Biochemist: How does a binder grip helices whose surface mixes tiny alanines and glycines with long, charged arginines? That is the problem at this site on DmeR, a Ni(II)/Co(II)-sensing transcriptional repressor.

The target is: MSHTTLQKKKLVARVSRLKGQMEAVERALEAERPCGEILQLLASVRGALTGLTGEVLDDHLREHVLNAVDDAARAEAVEEISEVLRTYIR

The starting nanobody is: EVQLVESGGGLVQPGGSLTLSCAASGFISSIADGAWYRQAPGKKRELVAGVYPFDWTNYMDSVKGRFTISRDNAKNSVYLQMNSLRAEDTAVYYCAAAFSDNFDDEYWGQGTLVTVSS

Computed backbone of the complex, before any changes:
Amino acid sequence: MSHTTLQKKKLVARVSRLKGQMEAVERALEAERPCGEILQLLASVRGALTGLTGEVLDDHLREHVLNAVDDAARAEAVEEISEVLRTYIR
Amino acid sequence: EVQLVESGGGLVQPGGSLTLSCAASGFISSIADGAWYRQAPGKKRELVAGVYPFDWTNYMDSVKGRFTISRDNAKNSVYLQMNSLRAEDTAVYYCAAAFSDNFDDEYWGQGTLVTVSS
């Protein structure tokens, strides 16, 4: 209960920024801007998404693995994170 | 370490103008993305305006035409020009920024209060 409430508000704010960044990509495409410009905007989007993903994973580790209520809950959380990591790393 | 410091808030009458400034200091590269958020008492923090690479901008609907966000990388600063202020613009305004050498981190200021009193 504690730190996660402040972190959730910051995470939602990061999502709002990501939505604005995607809106900029959409408008640049509609304006037929050079590919180099579109690629730099997309690089910014990718970085923001990677940062958001990292924050969510870190929150999950701290809340459900480090601070798990018991060893069964901890083991379940580890399996959940392992499945997510297999998706991102392949 | 990067720090963002907001300034320019204050008390203003409806219809008035304020310029908010957000200065970045510490180990930084160019500001890639800048944004201003606001939070009124009892309300969610909401994105007011954003500026992105190549000076693409977006604004929440209620401020379009009244607010202008800008970035000046020579001064490592983000600005919000607020014109035609209304009572509903009263809020704490927060600056956020991401830098070109680390897009995955977002830095936040402490906030500056804007009060529009009729």
């Amino acid at each position: 209960m504690s730190h996660t409430t402040l972190q959730k508000k910051k995470l939602v704010a990061r999502v709002s920024r990501l939505k604005g960044q995607m809106e900029a990509v959409e408008r640049a495409l509609e304006a037929e801007r050079p590919c180099g410009e579109i690629l730099q905007l997309l690089a910014s989007v990718r970085g923001a998404l990677t940062g958001l993903t990292g924050e969510v994973l870190d929150d999950h580790l701290r809340e459900h693995v480090l601070n798990a209520v018991d060893d069964a809950a901890r083991a379940e959380a580890v399996e959940e994170i392992s499945e997510v990591l297999r998706t991102y790393i392949r | 370490e990067v720090q963002l410091v907001e300034s320019g808030g204050g008390l203003v009458q409806p219809g008035g103008s304020l310029t908010l400034s957000c200065a970045a200091s510490g180990f930084i590269s160019s500001i890639a993305d800048g944004a201003w958020y606001r939070q009124a008492p009892g309300k969610k923090r909401e994105l007011v305006a954003g500026v992105y690479p190549f000076d693409w901008t977006n604004y929440m609907d209620s401020v379009k035409g009244r607010f202008t966000i800008s970035r000046d990388n020579a001064k490592n600063s983000v600005y919000l020009q607020m014109n035609s202020l209304r009572a509903e613009d009263t809020a704490v305004y927060y600056c956020a920024a991401a830098f070109s050498d680390n897009f995955d981190d977002e830095y936040w200021g402490q906030g500056t209060l804007v009060t529009v009193s009729s």

Structural biologist: All the structures and binding outcomes here are computed, not measured. Numbering runs sequentially along each chain, without an antibody scheme.

Biochemist: What do the binder edits F54Y and D104G do in the first round?

Structural biologist: Phe54 in CDR2 rests against target Glu37 and Gln40; Asp104 in CDR3 meets target Thr50 and hydrogen-bonds through its backbone to Arg14. Predicted affinity holds steady, so the start stays. Tyr54 keeps the same partners, while Gly104 only grazes the target, suggesting that the aspartate's contacts are dispensable here.

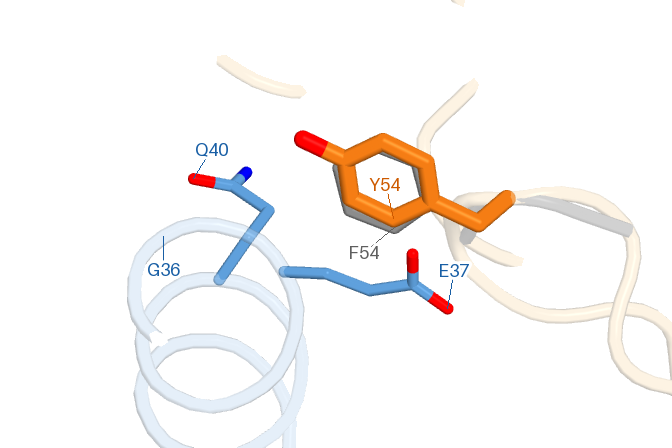
F54Y beside target Glu37 and Gln40, with the old side chain gray, the new one orange and target residues blue. Here and below, any dashes link polar atoms that lie close in one sampled model; the text counts only contacts that most of the models share.

Biochemist: And P53D?

Structural biologist: Pro53 in CDR2 lies against target Leu41. The variant is expected to be a weaker binder. Its placement is uncertain, but a carboxylate beside leucine may shed water without compensation.

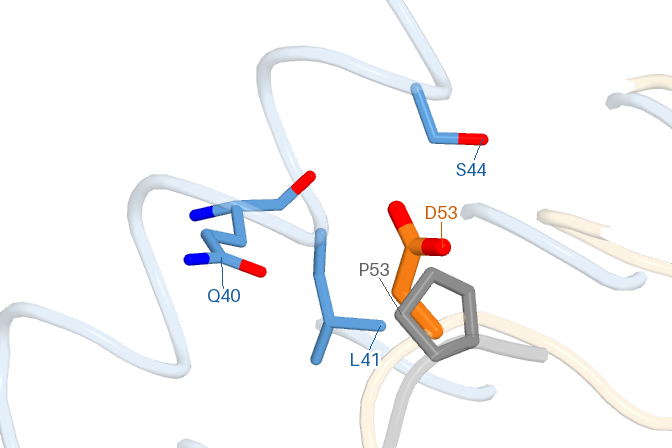
P53D laid onto the earlier design's pose, near target Gln40, Leu41 and Ser44.

Biochemist: What about F54Y with A98L?

Structural biologist: Phe54 contacts target Glu37 and Gln40, while Ala98 in CDR3 just brushes target Arg17. The pair comes out level in the prediction and is not kept. No reliable geometry emerges to explain why.

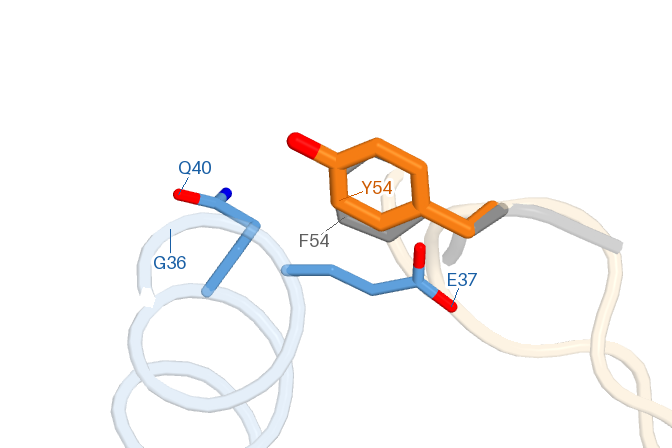
F54Y with target Gly36, Glu37 and Gln40.

Biochemist: How does F103L fare?

Structural biologist: Phe103 in CDR3 covers target Ala43, Ser44 and Gly47. Predicted affinity rises, making this the best design so far. Leu103 packs only against Ala43, and binder Asp33 loses its hydrogen bond to target Ser44. Those losses don't explain the gain; perhaps leucine fits this close-lying helix more easily than a rigid ring.

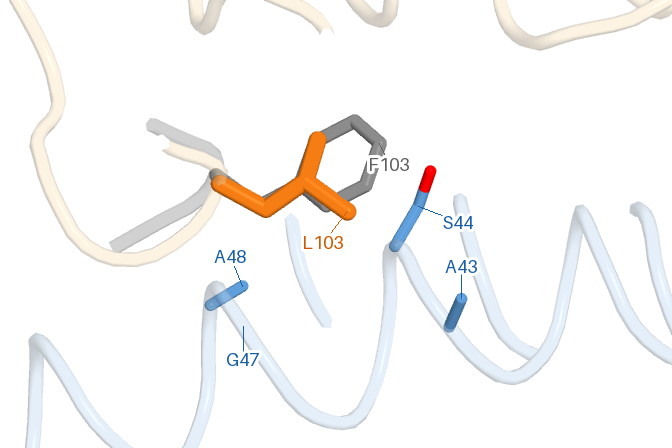
F103L beside target Ala43, Ser44 and Gly47.

Biochemist: With Leu103 in place, what does Y52L do?

Structural biologist: Tyr52 in CDR2 lies across target Gly20, Gln21 and Ala24. The edit is expected to hurt. Leu52 retains only Gln21, and although binder Asp33 regains its bond to target Ser44, leucine probably covers this flat patch less well.

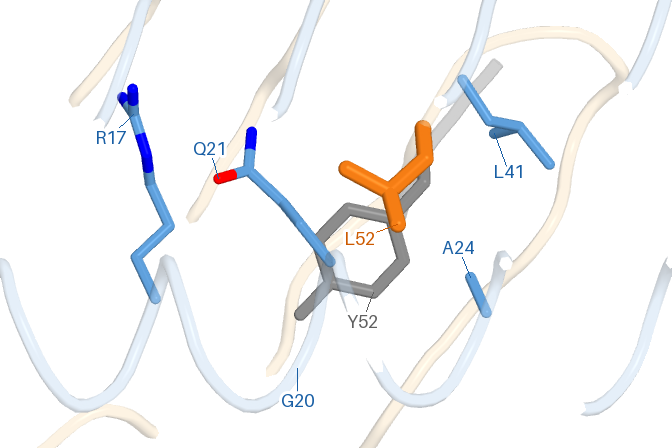
Y52L near target Gly20, Gln21 and Ala24.

Biochemist: And the round combining F54H and L103T?

Structural biologist: Phe54 touches target Glu37 and Gln40, and Leu103 touches target Ala43. This variant comes out behind in the prediction. His54 adds a hydrogen bond to Gln40, but Thr103 only skims the surface, and framework Tyr37 and Leu47 lose target Ala13 and Ser16. Reduced packing may be responsible, though neither edit can be singled out.

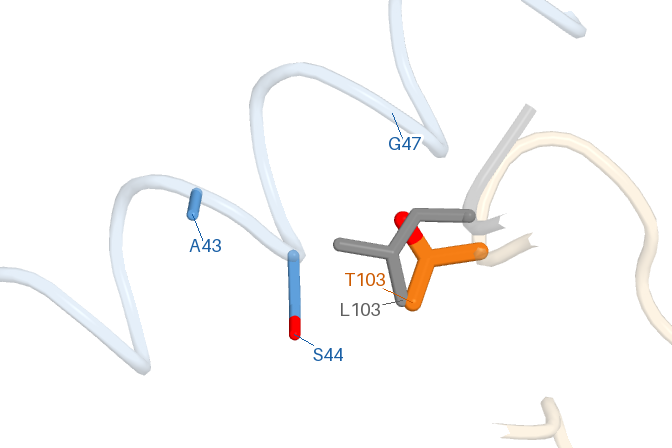
L103T beside target Ala43, Ser44 and Gly47.

Biochemist: What happens with W56Y?

Structural biologist: Trp56 in CDR2 sits among target Ala24, Arg27, Ala28, Arg33 and Leu41, hydrogen-bonding to Glu37. Predicted affinity is about the same, so tryptophan stays. Tyr56 keeps everything except Arg33, apparently supplying a similar aromatic face and hydrogen-bond donor.

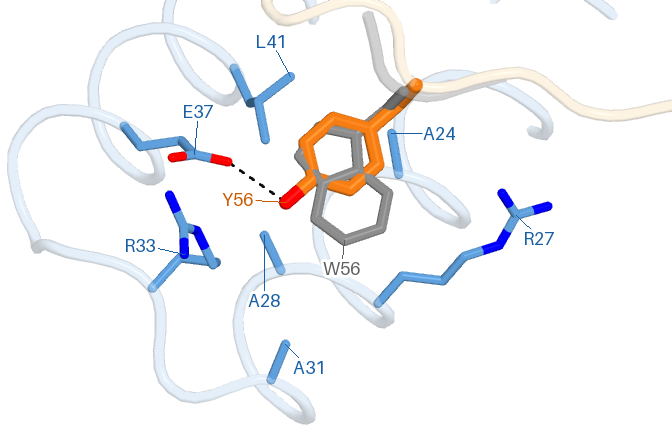
W56Y among target Ala24, Arg27, Arg33, Glu37 and Leu41.

Biochemist: And W56R?

Structural biologist: This replaces the same ring, between target Arg27, Arg33 and Leu41. Predicted affinity falls sharply. There is no dependable structure, but positive charge may be unwelcome among those arginines and nonpolar side chains, despite nearby Glu37.

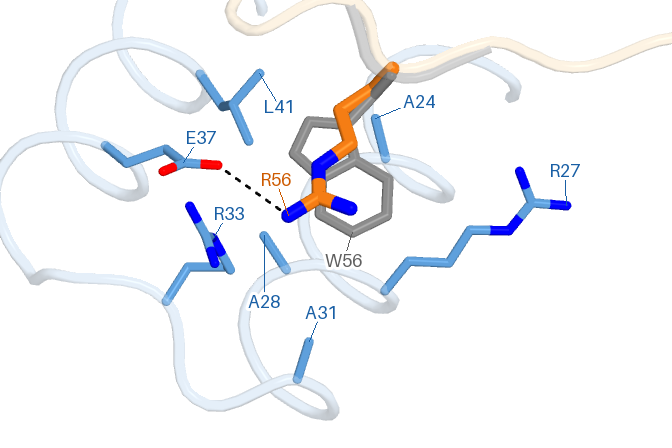
W56R among target Arg27, Arg33, Glu37 and Leu41.

Biochemist: What about N58Q with L103H?

Structural biologist: Asn58 in CDR2 lightly touches target Gly20, Glu23 and Arg27; Leu103 meets target Ala43. The result is expected to be a much weaker binder, and its position is unresolved. Polar histidine may suit the Ala43 patch poorly, but Gln58 could also contribute.

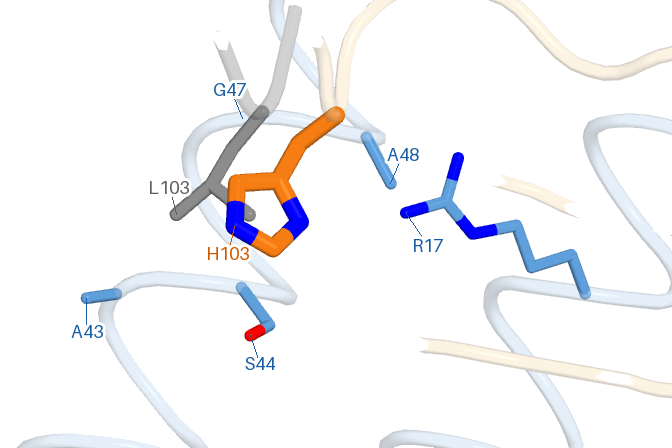
L103H near target Arg17, Ala43, Ser44 and Gly47.

Biochemist: And Y52S with W56L?

Structural biologist: Tyr52 covers target Gly20, Gln21 and Ala24, while Trp56 spans the neighbouring patch and bonds to target Glu37. The prediction barely moves, and neither edit is kept. Leu56 retains target Ala24 and Leu41. Binder Ser52 and the Val51 backbone now hydrogen-bond to target Arg17, which loses its salt bridge to binder Glu106. New polar contacts may offset the lost packing.

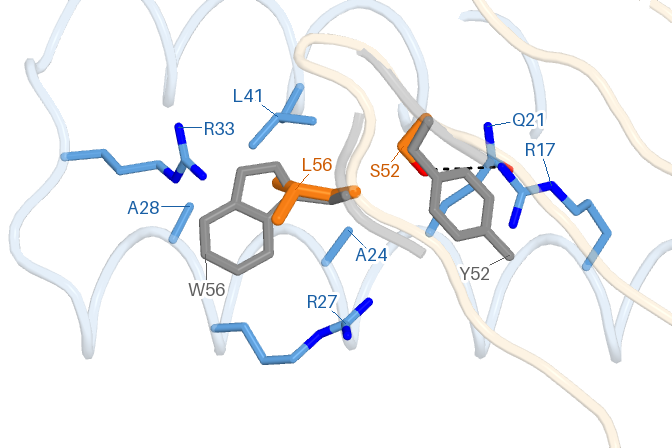
W56L and Y52S with target Arg17, Gln21, Ala24 and Leu41.

Biochemist: What does D104E do?

Structural biologist: Asp104 touches target Thr50, with its backbone bonded to target Arg14. The edit is expected to help and joins Leu103 in the best design so far. Glu104 keeps both contacts and reaches target Gly47. Its extra length may improve the fit, although other contacts disappear, including binder Leu103 with target Ala43 and binder Glu106's salt bridge to target Arg14.

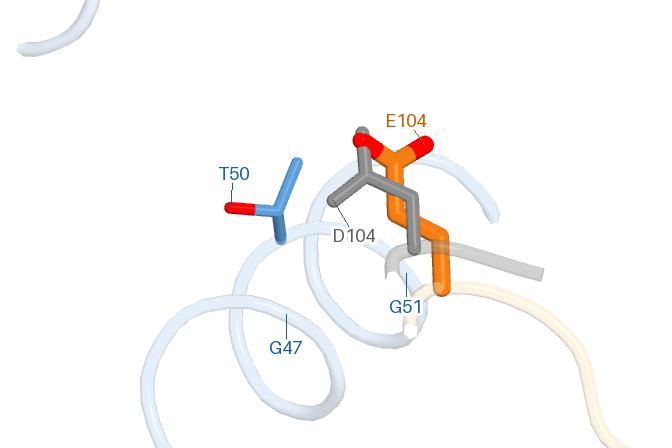
D104E beside target Gly47, Thr50 and Gly51.

Biochemist: How about P53Q with E106R?

Structural biologist: Pro53 rests on target Leu41, and Glu106 in CDR3 now scarcely reaches target Ala13 and Arg17. The pair comes out ahead in the prediction, and both are carried forward. Gln53 hydrogen-bonds to target Ser44. Arg106 bonds to the backbone of Ala13 and lies against Arg17 despite their like charges. Binder Tyr37 gains a bond to target Ser16, while binder Asp33 loses one to target Gln21. The new bonds plausibly help, but the credit cannot be divided.

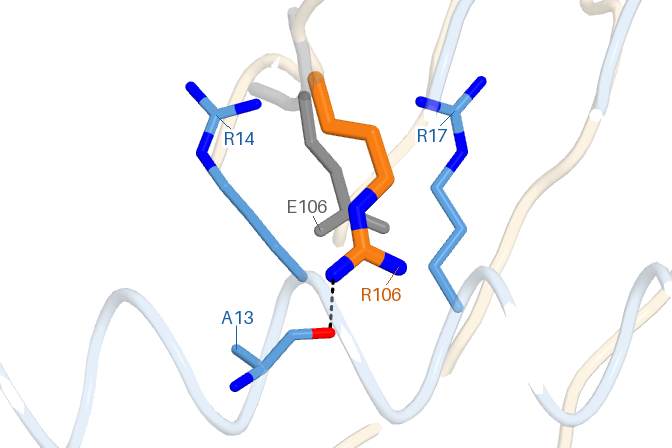
E106R beside target Ala13, Arg14 and Arg17.

Biochemist: And R106K?

Structural biologist: Arg106 holds target Ala13's backbone and leans on Arg17. Predicted affinity falls steeply. Lys106 keeps the hydrogen bond but loses Arg17, and binder Asp105 loses its salt bridge to target Arg14. Arginine's flat guanidinium group can stack against another, which may be what lysine cannot replace.

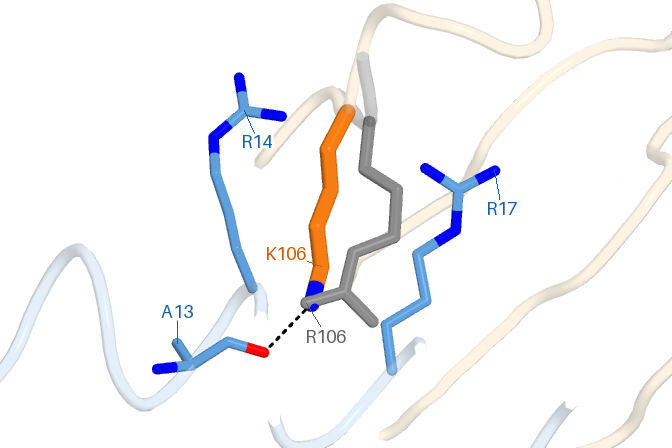
R106K beside target Ala13, Arg14 and Arg17.

Biochemist: What about Q53Y with F54H?

Structural biologist: Gln53 bonds to target Ser44, and Phe54 contacts target Glu37, Gln40 and Leu41. Together the edits are expected to hurt badly. No trustworthy arrangement is available; crowding by tyrosine and poorer packing by histidine are both possible.

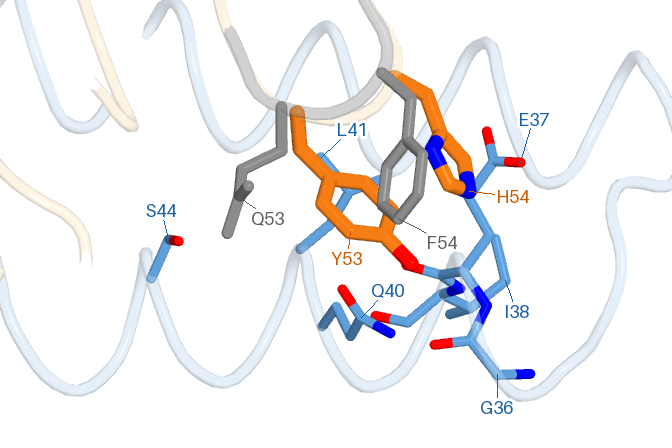
Q53Y and F54H laid onto the earlier design's pose, near target Glu37, Gln40, Leu41 and Ser44.

Biochemist: How does W56Y fare in this background?

Structural biologist: Trp56 still occupies the patch around target Ala24, Arg33 and Leu41. Predicted binding is essentially unchanged, and tryptophan stays. Tyr56 again loses Arg33 while keeping the bond to target Glu37, suggesting that the Arg33 contact adds little.

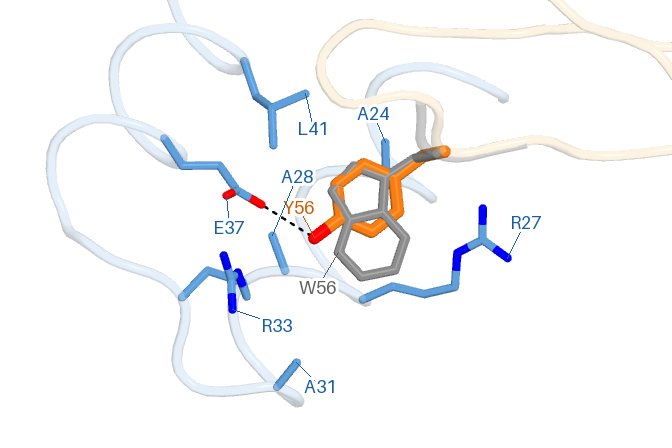
W56Y among target Ala24, Arg33, Glu37 and Leu41.

Biochemist: And N58S?

Structural biologist: Asn58 only brushes target Gly20 and Glu23. The round is roughly a tie in the prediction, so asparagine remains. Ser58 makes the same glancing contacts, probably too slight to matter.

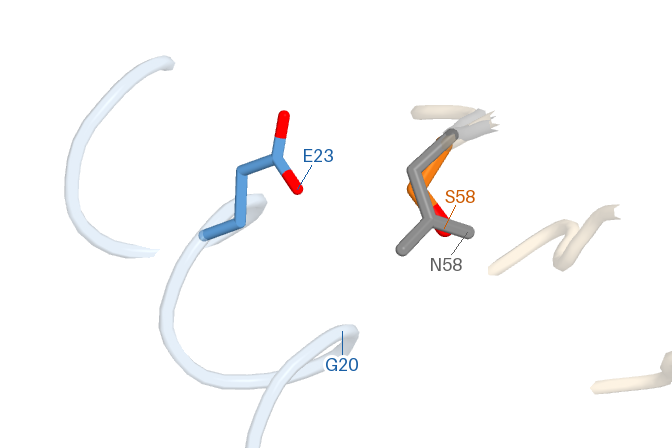
N58S near target Gly20 and Glu23.

Biochemist: Which design is best overall?

Structural biologist: The one carrying P53Q, F103L, D104E and E106R. It has a confidently modelled interface and is expected to be a far stronger binder than the start.

Its sequence is: EVQLVESGGGLVQPGGSLTLSCAASGFISSIADGAWYRQAPGKKRELVAGVYQFDWTNYMDSVKGRFTISRDNAKNSVYLQMNSLRAEDTAVYYCAAAFSDNLEDRYWGQGTLVTVSS

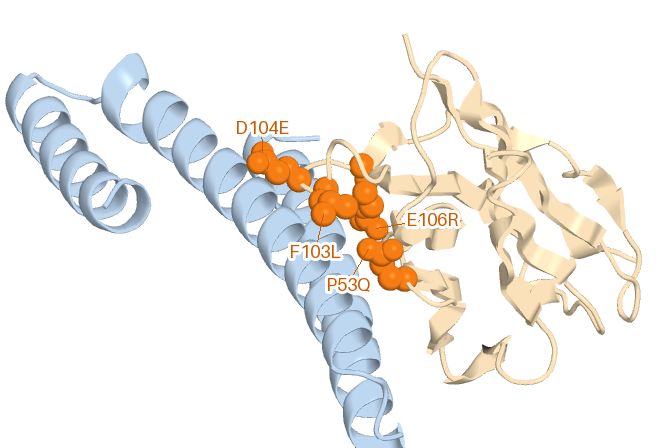
The whole final complex, with the target pale blue, the binder pale orange and side chains that differ from the start as orange spheres.

Biochemist: So what does this target want from a binder?

Structural biologist: In CDR3, the predictions favor leucine over phenylalanine at 103, glutamate at 104 reaching target Gly47 and Thr50, and arginine at 106 against target Ala13 and Arg17. In CDR2, they favor Gln53 bonding to target Ser44, though its benefit appears only alongside Arg106. Phenylalanine or tyrosine serves at 54, and tryptophan or tyrosine at 56. Tyr52 is preferred to leucine, yet Ser52 paired with Leu56 is tolerated, so those rings are not indispensable. Binder Asp33 pairs with target Arg17, and framework Tyr37, Leu47 and Trp108 cover target Ala13 and Ser16, although no edit tests them.

The predictions disfavor Asp53 and, more strongly, Arg56 and Lys106. They also disfavor His54 combined with Thr103 or Tyr53, and Gln58 combined with His103. Fit appears to count for more than simple charge matching, since even beside a target arginine the favored design places an arginine of its own.